Minibinder substitutions against a BRCT domain-containing protein

The target is a BRCT domain-containing protein from Rozella allomycis, possibly a single domain of it: MARTAKFLVALCRGIPILNRKWLEDSAVMNSFQPYDSYYLKDSAAEKKYGFKLRESLKSANENLLFKNIVIYITEGVKPDANTLRTIIQAAGGRIVTELDANINSEEKLIIISCDDDQKIWHEINEMSGLPIHSAEFILTGVLRQKVEFENHILLNK

Starting binder: MSKRRKKNIKDAKRIVKLMKKRAKKNGGDVDVAIVDDDDDEVFKEFIEILMKMLKEEGLKLDYYNDDEELQ

The two are predicted to dock like this:
């Protein structure tokens, strides 16, 4: 299993994610097969990133992971902001382009950056008083279906 | 036309028929995502045939191949 933008968006939608064999066997049998034995399985990825795909899909089906989460992304972040936007929006979050963007009292601002953008970290921290997270906040957070406020930290405070 | 391509067309027609039957019964598309992480040219041909037929019938199926892995 690859952590592609398309896979993460499908996960955020909370729909069954099936191995291609489901199509192959359904064609051979001339009948849609039950999903049970066709759910995508990748024990290596689940171990590496600390999640269970079936549990994450259930959570995504019941909740919008980034509901009330507002995300600011610095320019150097990989994957690029357009890619991250599709994932964030599928999870019910929104992106802002300025740290002083208007957010309401139920929303929480999350700052995503990378080592290449270190020059601006001190300023961002002084302006916001918020920690700075890596893109793993989004990518691994989607896999786990958890908003990990205390993980993936590049700069505390 | 090769035996493999003829089989792919037959298999795609079966899936389209099943999806049309499901749409009439449920009033909607089959709502699943299919993930393919193999580099299999025969399956890629099948998917191309299937997606073309589905588009012609106004039906949709989410299919994901590994295009670009996120680091």
């Amino acid at each position: 299993m690859a952590r592609t933008a398309k896979f993460l968006v499908a996960l955020c939608r909370g729909i069954p994610i099936l191995n291609r064999k489901w199509l192959e066997d359904s064609a051979v049998m001339n009948s849609f097969q039950p999903y049970d034995s066709y759910y995508l399985k990748d024990s290596a990825a689940e171990k590496k990133y600390g999640f269970k795909l079936r549990e994450s899909l259930k959570s995504a089906n019941e909740n919008l992971l980034f509901k009330n989460i507002v995300i600011y992304i610095t320019e150097g972040v990989k994957p690029d902001a357009n890619t991250l936007r599709t994932i964030i929006q599928a999870a019910g979050g929104r992106i802002v382009t300025e740290l002083d963007a208007n957010i309401n009292s139920e929303e929480k601002l999350i700052i995503i950056s990378c080592d290449d953008d270190q020059k601006i970290w001190h300023e961002i921290n002084e302006m916001s008083g918020l920690p700075i997270h890596s893109a793993e906040f989004i990518l691994t957070g989607v896999l786990r279906q958890k908003v990990e406020f205390e993980n993936h930290i590049l700069l505390n405070k | 036309m090769s035996k493999r391509r003829k089989k792919n067309i037959k298999d795609a027609k079966r899936i389209v028929k099943l999806m049309k039957k499901r749409a009439k019964k449920n009033g909607g598309d089959v709502d699943v995502a299919i993930v393919d992480d193999d580099d299999d040219e025969v399956f890629k041909e099948f998917i191309e045939i299937l997606m073309k037929m589905l588009k012609e019938e106004g039906l949709k199926l989410d299919y994901y191949n590994d295009d670009e892995e996120l680091q």

All structures here are predicted, and every binding outcome is computed from them rather than measured.

The first variant puts alanine in place of the binder's Leu50, glycine in place of Asp62 and phenylalanine in place of Leu70. On the target, Leu50 grazes Leu23, Asp62 salt-bridges Arg13, and Leu70 sits among Arg3, Thr4, Ala5, Pro79, Thr83 and Leu139. No net effect on binding is predicted. Phe70 also reaches target Leu8 and Ile87, perhaps offsetting the lost salt bridge. The starting design remains the parent.

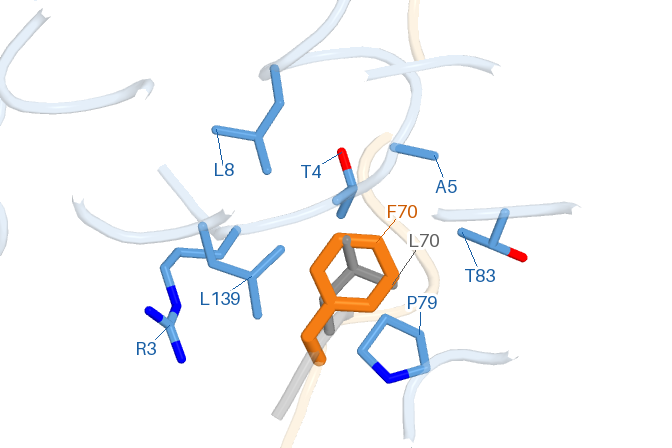
Phenylalanine in place of Leu70 near target Ala5, Leu8 and Pro79, with the old side chain gray, the new one orange and target residues blue. These views use one predicted model apiece and draw its polar contacts as dashes; the text goes by what most predictions agree on, which may be fewer bonds.

Next come valine in place of Ile15, arginine in place of Leu50 and asparagine in place of Asp66. Ile15 packs against target Leu23, Ser26 and Ala27, and Asp66 against Ala2 and Thr4. Predicted binding is greatly reduced. Val15 retains only Ala27, while Arg50 brings a charge against target Leu23. Either could spoil this largely nonpolar patch.

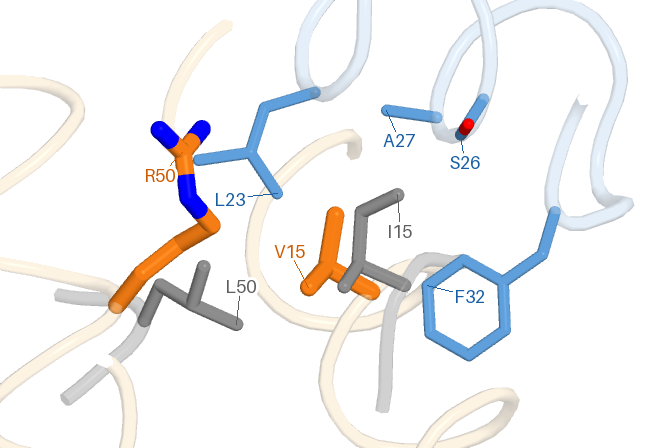
Valine and arginine in place of Ile15 and Leu50, with target Leu23, Ser26 and Ala27.

Another variant has tyrosine in place of Arg22, threonine in place of Ile34, phenylalanine in place of Asp66 and methionine in place of Glu68. Arg22 lies on target Phe32, and Ile34, in the binder's first strand, meets target Leu18, Arg20, Trp22 and Leu23. Modelled binding remains comparable. Tyr22 keeps Phe32 and Thr34 keeps Trp22 and Leu23, which may be enough.

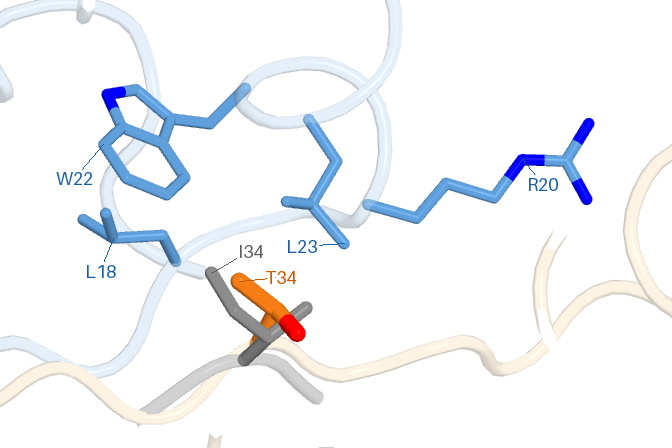
Threonine in place of Ile34, with target Leu18, Arg20, Trp22 and Leu23.

Phenylalanine then goes in place of Leu18, Leu61 and Tyr64, and asparagine in place of Phe43. Their respective target partners are the Asn30–Phe32 loop, Leu23, Lys6 with Ala10, and Arg20 with Glu24. This is a far weaker predicted hit than the parent. Asn43 hardly reaches target Arg20, and binder Arg14 loses its hydrogen bonds. Phe18 makes extra contacts, but its bulk may displace the first helix.

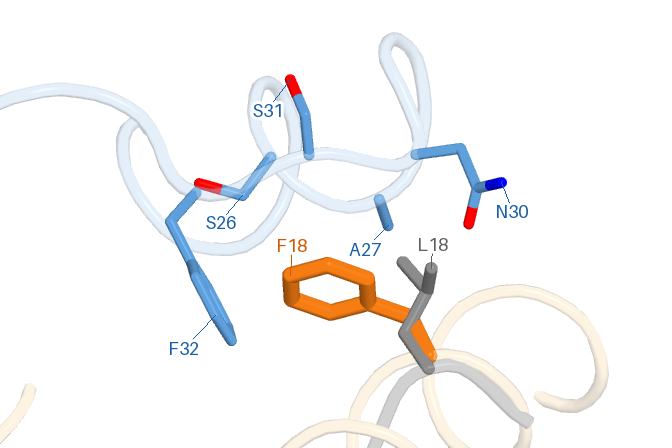
Phenylalanine in place of Leu18 by target Ala27 and Phe32, with the old binder laid onto the new pose.

The following variant carries glutamine in place of Asp11, histidine in place of Phe43 and arginine in place of Leu70. Asp11 rests on target Ala27, and Phe43 on Arg20 and Glu24. The set appears inconsequential for predicted binding. His43 hydrogen-bonds to both its partners, while Arg70 leaves the target altogether. The Leu70 pocket may therefore be dispensable.

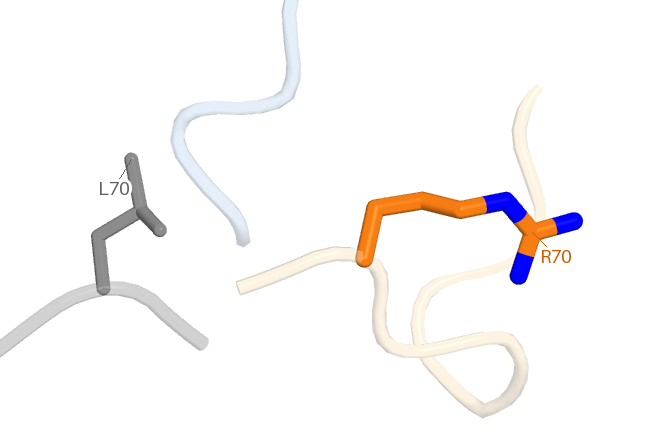
Arginine in place of Leu70, with the old binder laid onto the new pose and no target residue close enough to draw.

Tyrosine goes in place of Arg14, glutamine in place of Leu18, and isoleucine in place of Val32 and Asp66. Arg14 hydrogen-bonds to the backbone of target Ala27 and Val28, and Val32 packs against target Pro16, Leu18, Trp22 and Tyr35. The prediction is a wash. Tyr14 gives up those bonds and Gln18 touches only Phe32. Ile32 keeps most of its nonpolar partners, as suits a conservative substitution.

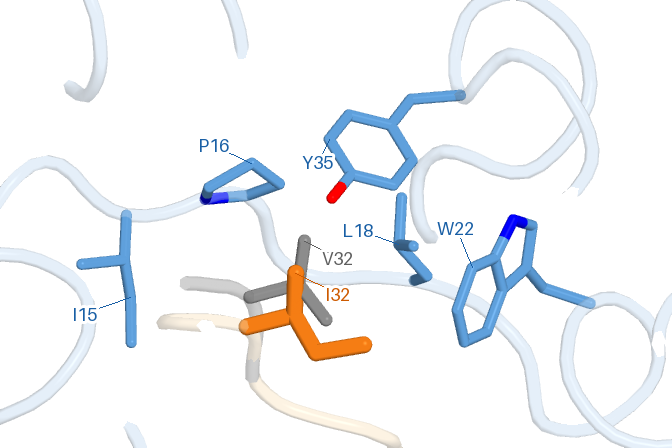
Isoleucine in place of Val32, with target Pro16, Trp22 and Tyr35.

The binder is next changed by arginine in place of Asp40, glutamate in place of Leu61, asparagine in place of Asp66 and lysine in place of Leu70. Asp40 salt-bridges target Arg20, and Leu61 touches Leu23. No net effect follows in the model. All four positions lose most or all contact, so they seem secondary. Since Asn66 is tolerated here, Val15 or Arg50 more likely caused the earlier drop.

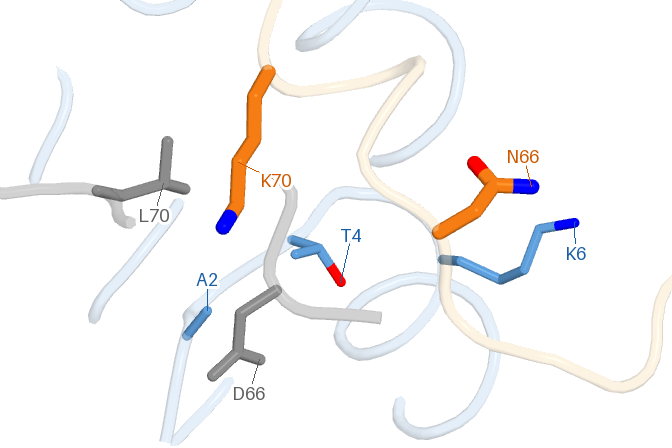
Lysine and asparagine in place of Leu70 and Asp66, with target Ala2, Thr4 and Lys6 and the old binder laid onto the new pose.

Another set is asparagine in place of Asp11, glycine in place of Leu18 and valine in place of Ile34. The first two face the target's Ala27–Phe32 stretch, and the third its Leu18–Leu23 stretch. Computed binding is essentially unchanged. Gly18 scarcely meets Phe32, but binder Ile15 now touches it, possibly compensating. Val34 keeps target Arg20, Trp22 and Leu23.

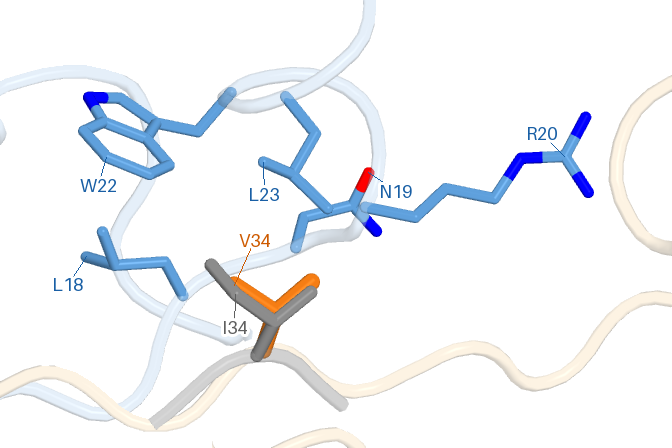
Valine in place of Ile34, with target Arg20, Trp22 and Leu23.

Aspartate goes in place of Met19, glycine in place of Ala33, tyrosine in place of Phe43 and isoleucine in place of Leu70. Met19 packs on target Phe32. Ala33 touches target Ile15 and Ile17 and pairs with the backbone of Pro16 and Leu18. Predicted binding deteriorates. Gly33 loses its packing but keeps the pairing, and Tyr43 keeps its partners. Asp19 largely loses Phe32, plausibly because a short charged group suits an aromatic face poorly.

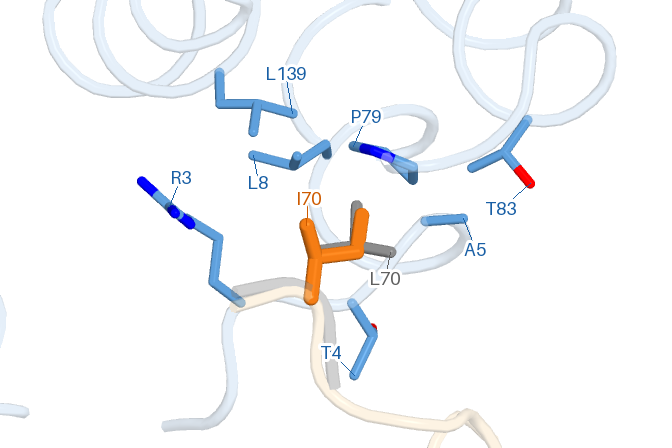
Isoleucine in place of Leu70, with target Thr4, Ala5, Pro79 and Leu139.

The next variant has asparagine in place of Arg14, tyrosine in place of Asp36, glutamine in place of Asp38 and isoleucine in place of Leu70. Both aspartates salt-bridge target Arg20. It is a comparable predicted hit to the parent. Both bridges disappear, though Tyr36 still packs on Arg20, and Asn14 keeps a hydrogen bond to target Ala27. The acidic cluster seems partly redundant, as binder Asp40 remains.

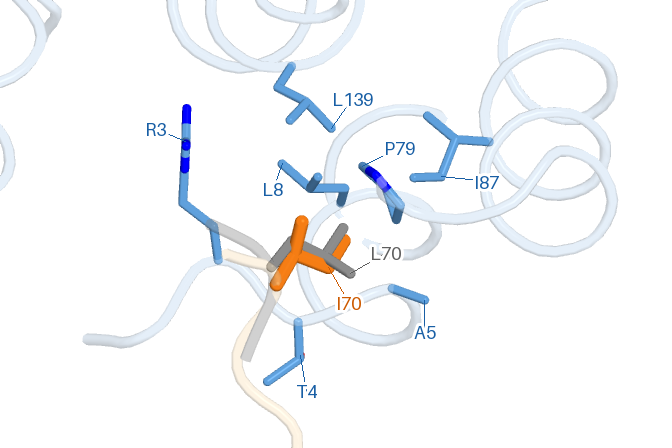
Isoleucine in place of Leu70, with target Arg3, Ala5 and Pro79.

Glycine in place of Ala33 and isoleucine in place of Leu70 return, with aspartate in place of Lys44, which has no steady target contact. These appear inconsequential in the model. Gly33 again preserves the strand pairing, which needs no side chain. This points to Asp19 or Tyr43 as the likelier source of the earlier loss.

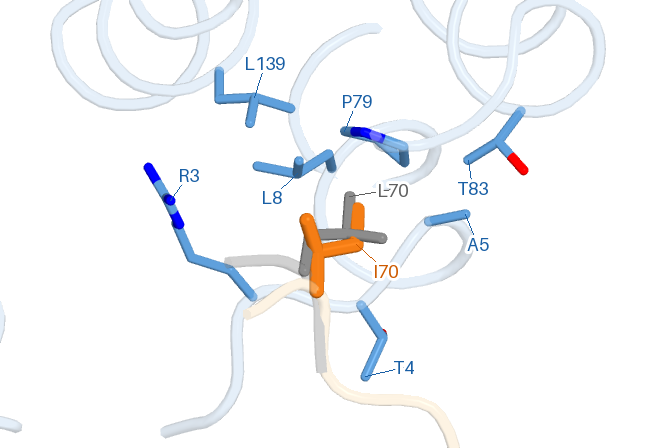
Isoleucine in place of Leu70, with target Arg3, Thr4, Pro79 and Leu139.

Valine then goes in place of Ala23, serine in place of Asp66 and isoleucine in place of Leu70. Ala23 is off the interface, while the other two meet the target's N-terminus. The expected result is a wash. Val23 makes no steady contact, Ser66 grazes target Ala2, and Ile70 largely mimics leucine.

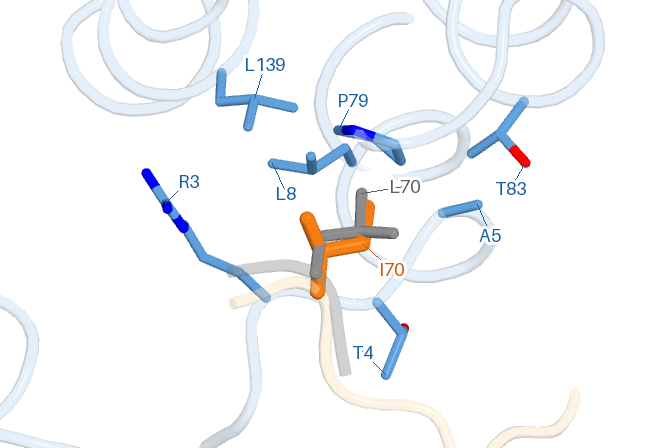
Isoleucine in place of Leu70, with target Thr4, Ala5 and Leu139.

The binder is next changed by glutamine in place of Leu18 and Asp37, serine in place of Tyr64 and aspartate in place of Glu68. Leu18 lies on the target's Asn30–Phe32 loop and Tyr64 on Lys6 and Ala10. Asp37 brushes Met1, and Glu68 brushes Thr4 and Ala5. What follows is a large predicted enhancement, and this variant becomes the parent. Gln18 hydrogen-bonds to the backbone of target Asn30, Gln37 to Asp42 and Ser64 to Thr4, which Asp68 also touches. These bonds may explain the gain, and Gln37 also removes a negative charge near Asp42. No substitution can take sole credit, and Gln18 appeared earlier without this bond or any net gain.

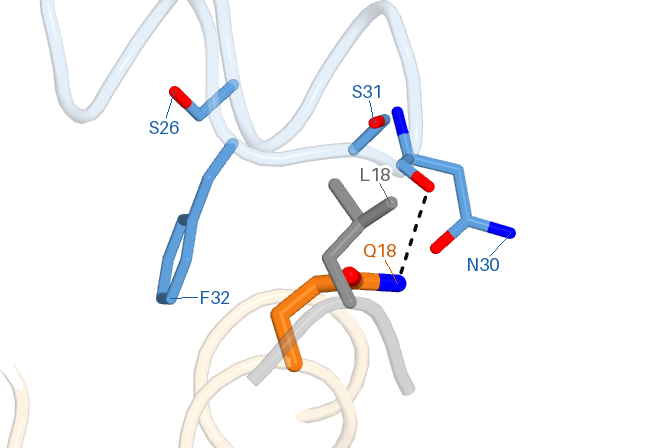
Glutamine in place of Leu18, with target Ser26, Asn30, Ser31 and Phe32.

On this parent, leucine goes in place of Asp11, valine in place of Ile34 and asparagine in place of Asp36. These touch target Ala27, the Leu18–Leu23 stretch and Arg20, respectively. Predicted binding is improved, and all three are carried into the new parent. Leu11 covers target Val28 as well as Ala27, a better nonpolar match than aspartate. Asn36 trades the salt bridge for a hydrogen bond. Val34 was part of a neutral set before, so the other two are likelier contributors.

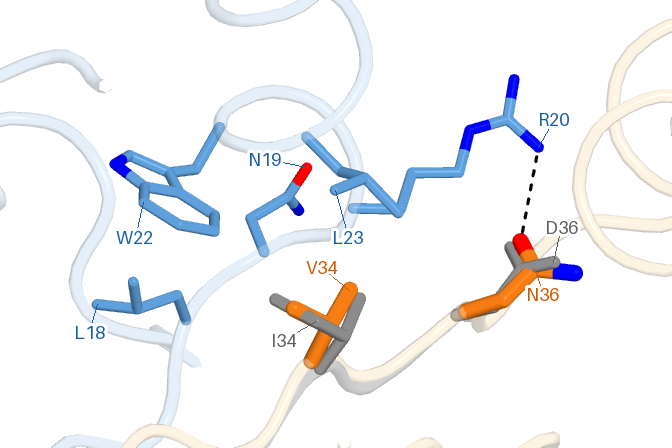
Valine and asparagine in place of Ile34 and Asp36, with target Arg20, Trp22 and Leu23.

Asparagine goes in place of Arg14, phenylalanine in place of Met19 and isoleucine in place of Leu70. The old residues meet target Ala27, Val28 and Asn30, target Phe32, and the pocket around Pro79, respectively. Modelled binding remains comparable, and the parent stays. Asn14 still hydrogen-bonds to Ala27 and Phe19 still packs on Phe32, so the old roles seem largely preserved.

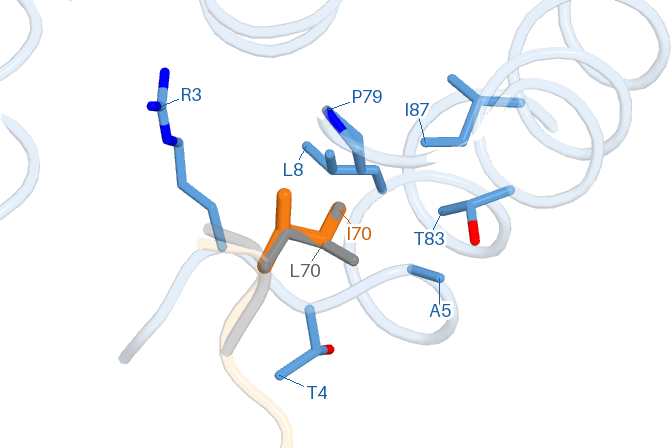
Isoleucine in place of Leu70, with target Ala5, Pro79 and Thr83.

Another variant has tyrosine in place of Leu11, leucine in place of Asp40 and Glu69, and asparagine in place of Asp68. Leu11 covers target Ala27 and Val28, Asp40 salt-bridges Arg20, Asp68 grazes Thr4, and Glu69 touches Ala2. It is a far weaker predicted hit than the parent. Tyr11 keeps its partners, but the other three make little contact, and the Gln37 bond to target Asp42 and the Asp62 bridge to target Arg13 vanish. Removing three acids together may be the cause, although losing Asp40 was tolerated before.

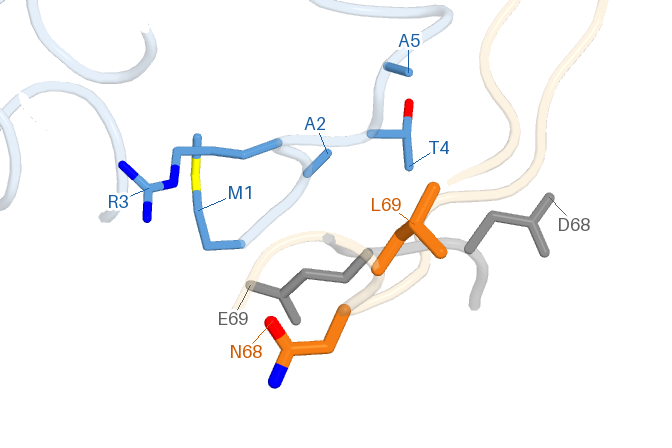
Leucine and asparagine in place of Glu69 and Asp68, with target Met1 through Ala5.

The best design carries Leu11, Gln18, Val34, Asn36, Gln37, Ser64 and Asp68, and is predicted to bind far better than the start: MSKRRKKNIKLAKRIVKQMKKRAKKNGGDVDVAVVNQDDDEVFKEFIEILMKMLKEEGLKLDYSNDDDELQ

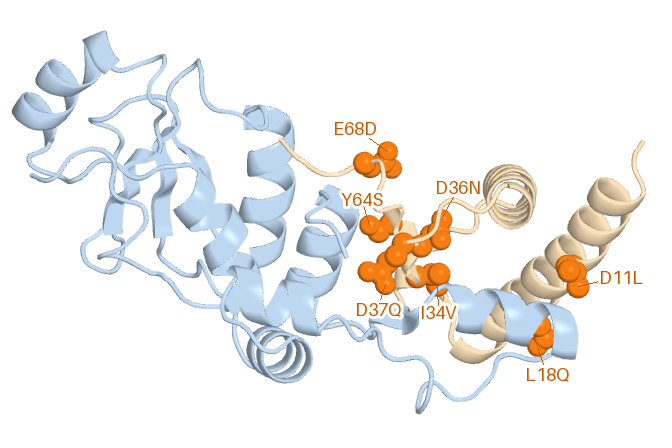
The final complex, target pale blue and binder pale orange, with side chains that differ from the start as orange spheres.

The predictions favor a binder strand whose residues 33 and 35 pair with the backbone of target Pro16, Leu18 and Arg20, with branched side chains at 32 and 34 against target Trp22. Along the first helix they favor leucine at 11, isoleucine at 15 and methionine or phenylalanine at 19, covering target Leu23, Ala27, Val28 and Phe32. Hydrogen-bonding groups appear to suit the margins: glutamine at 18 and 37, asparagine at 36 and serine at 64. Phenylalanine or histidine fits at 43, beside an acidic loop facing target Arg20. Binder positions 14, 66 and 70 accept varied side chains.

The substitutions to avoid are less certain, since each came with others. The predictions disfavor sets that shorten Ile15 while putting arginine at 50, put phenylalanine at 18 with asparagine at 43, put aspartate at 19 with tyrosine at 43, or combine tyrosine at 11 with loss of the acids at 40, 68 and 69.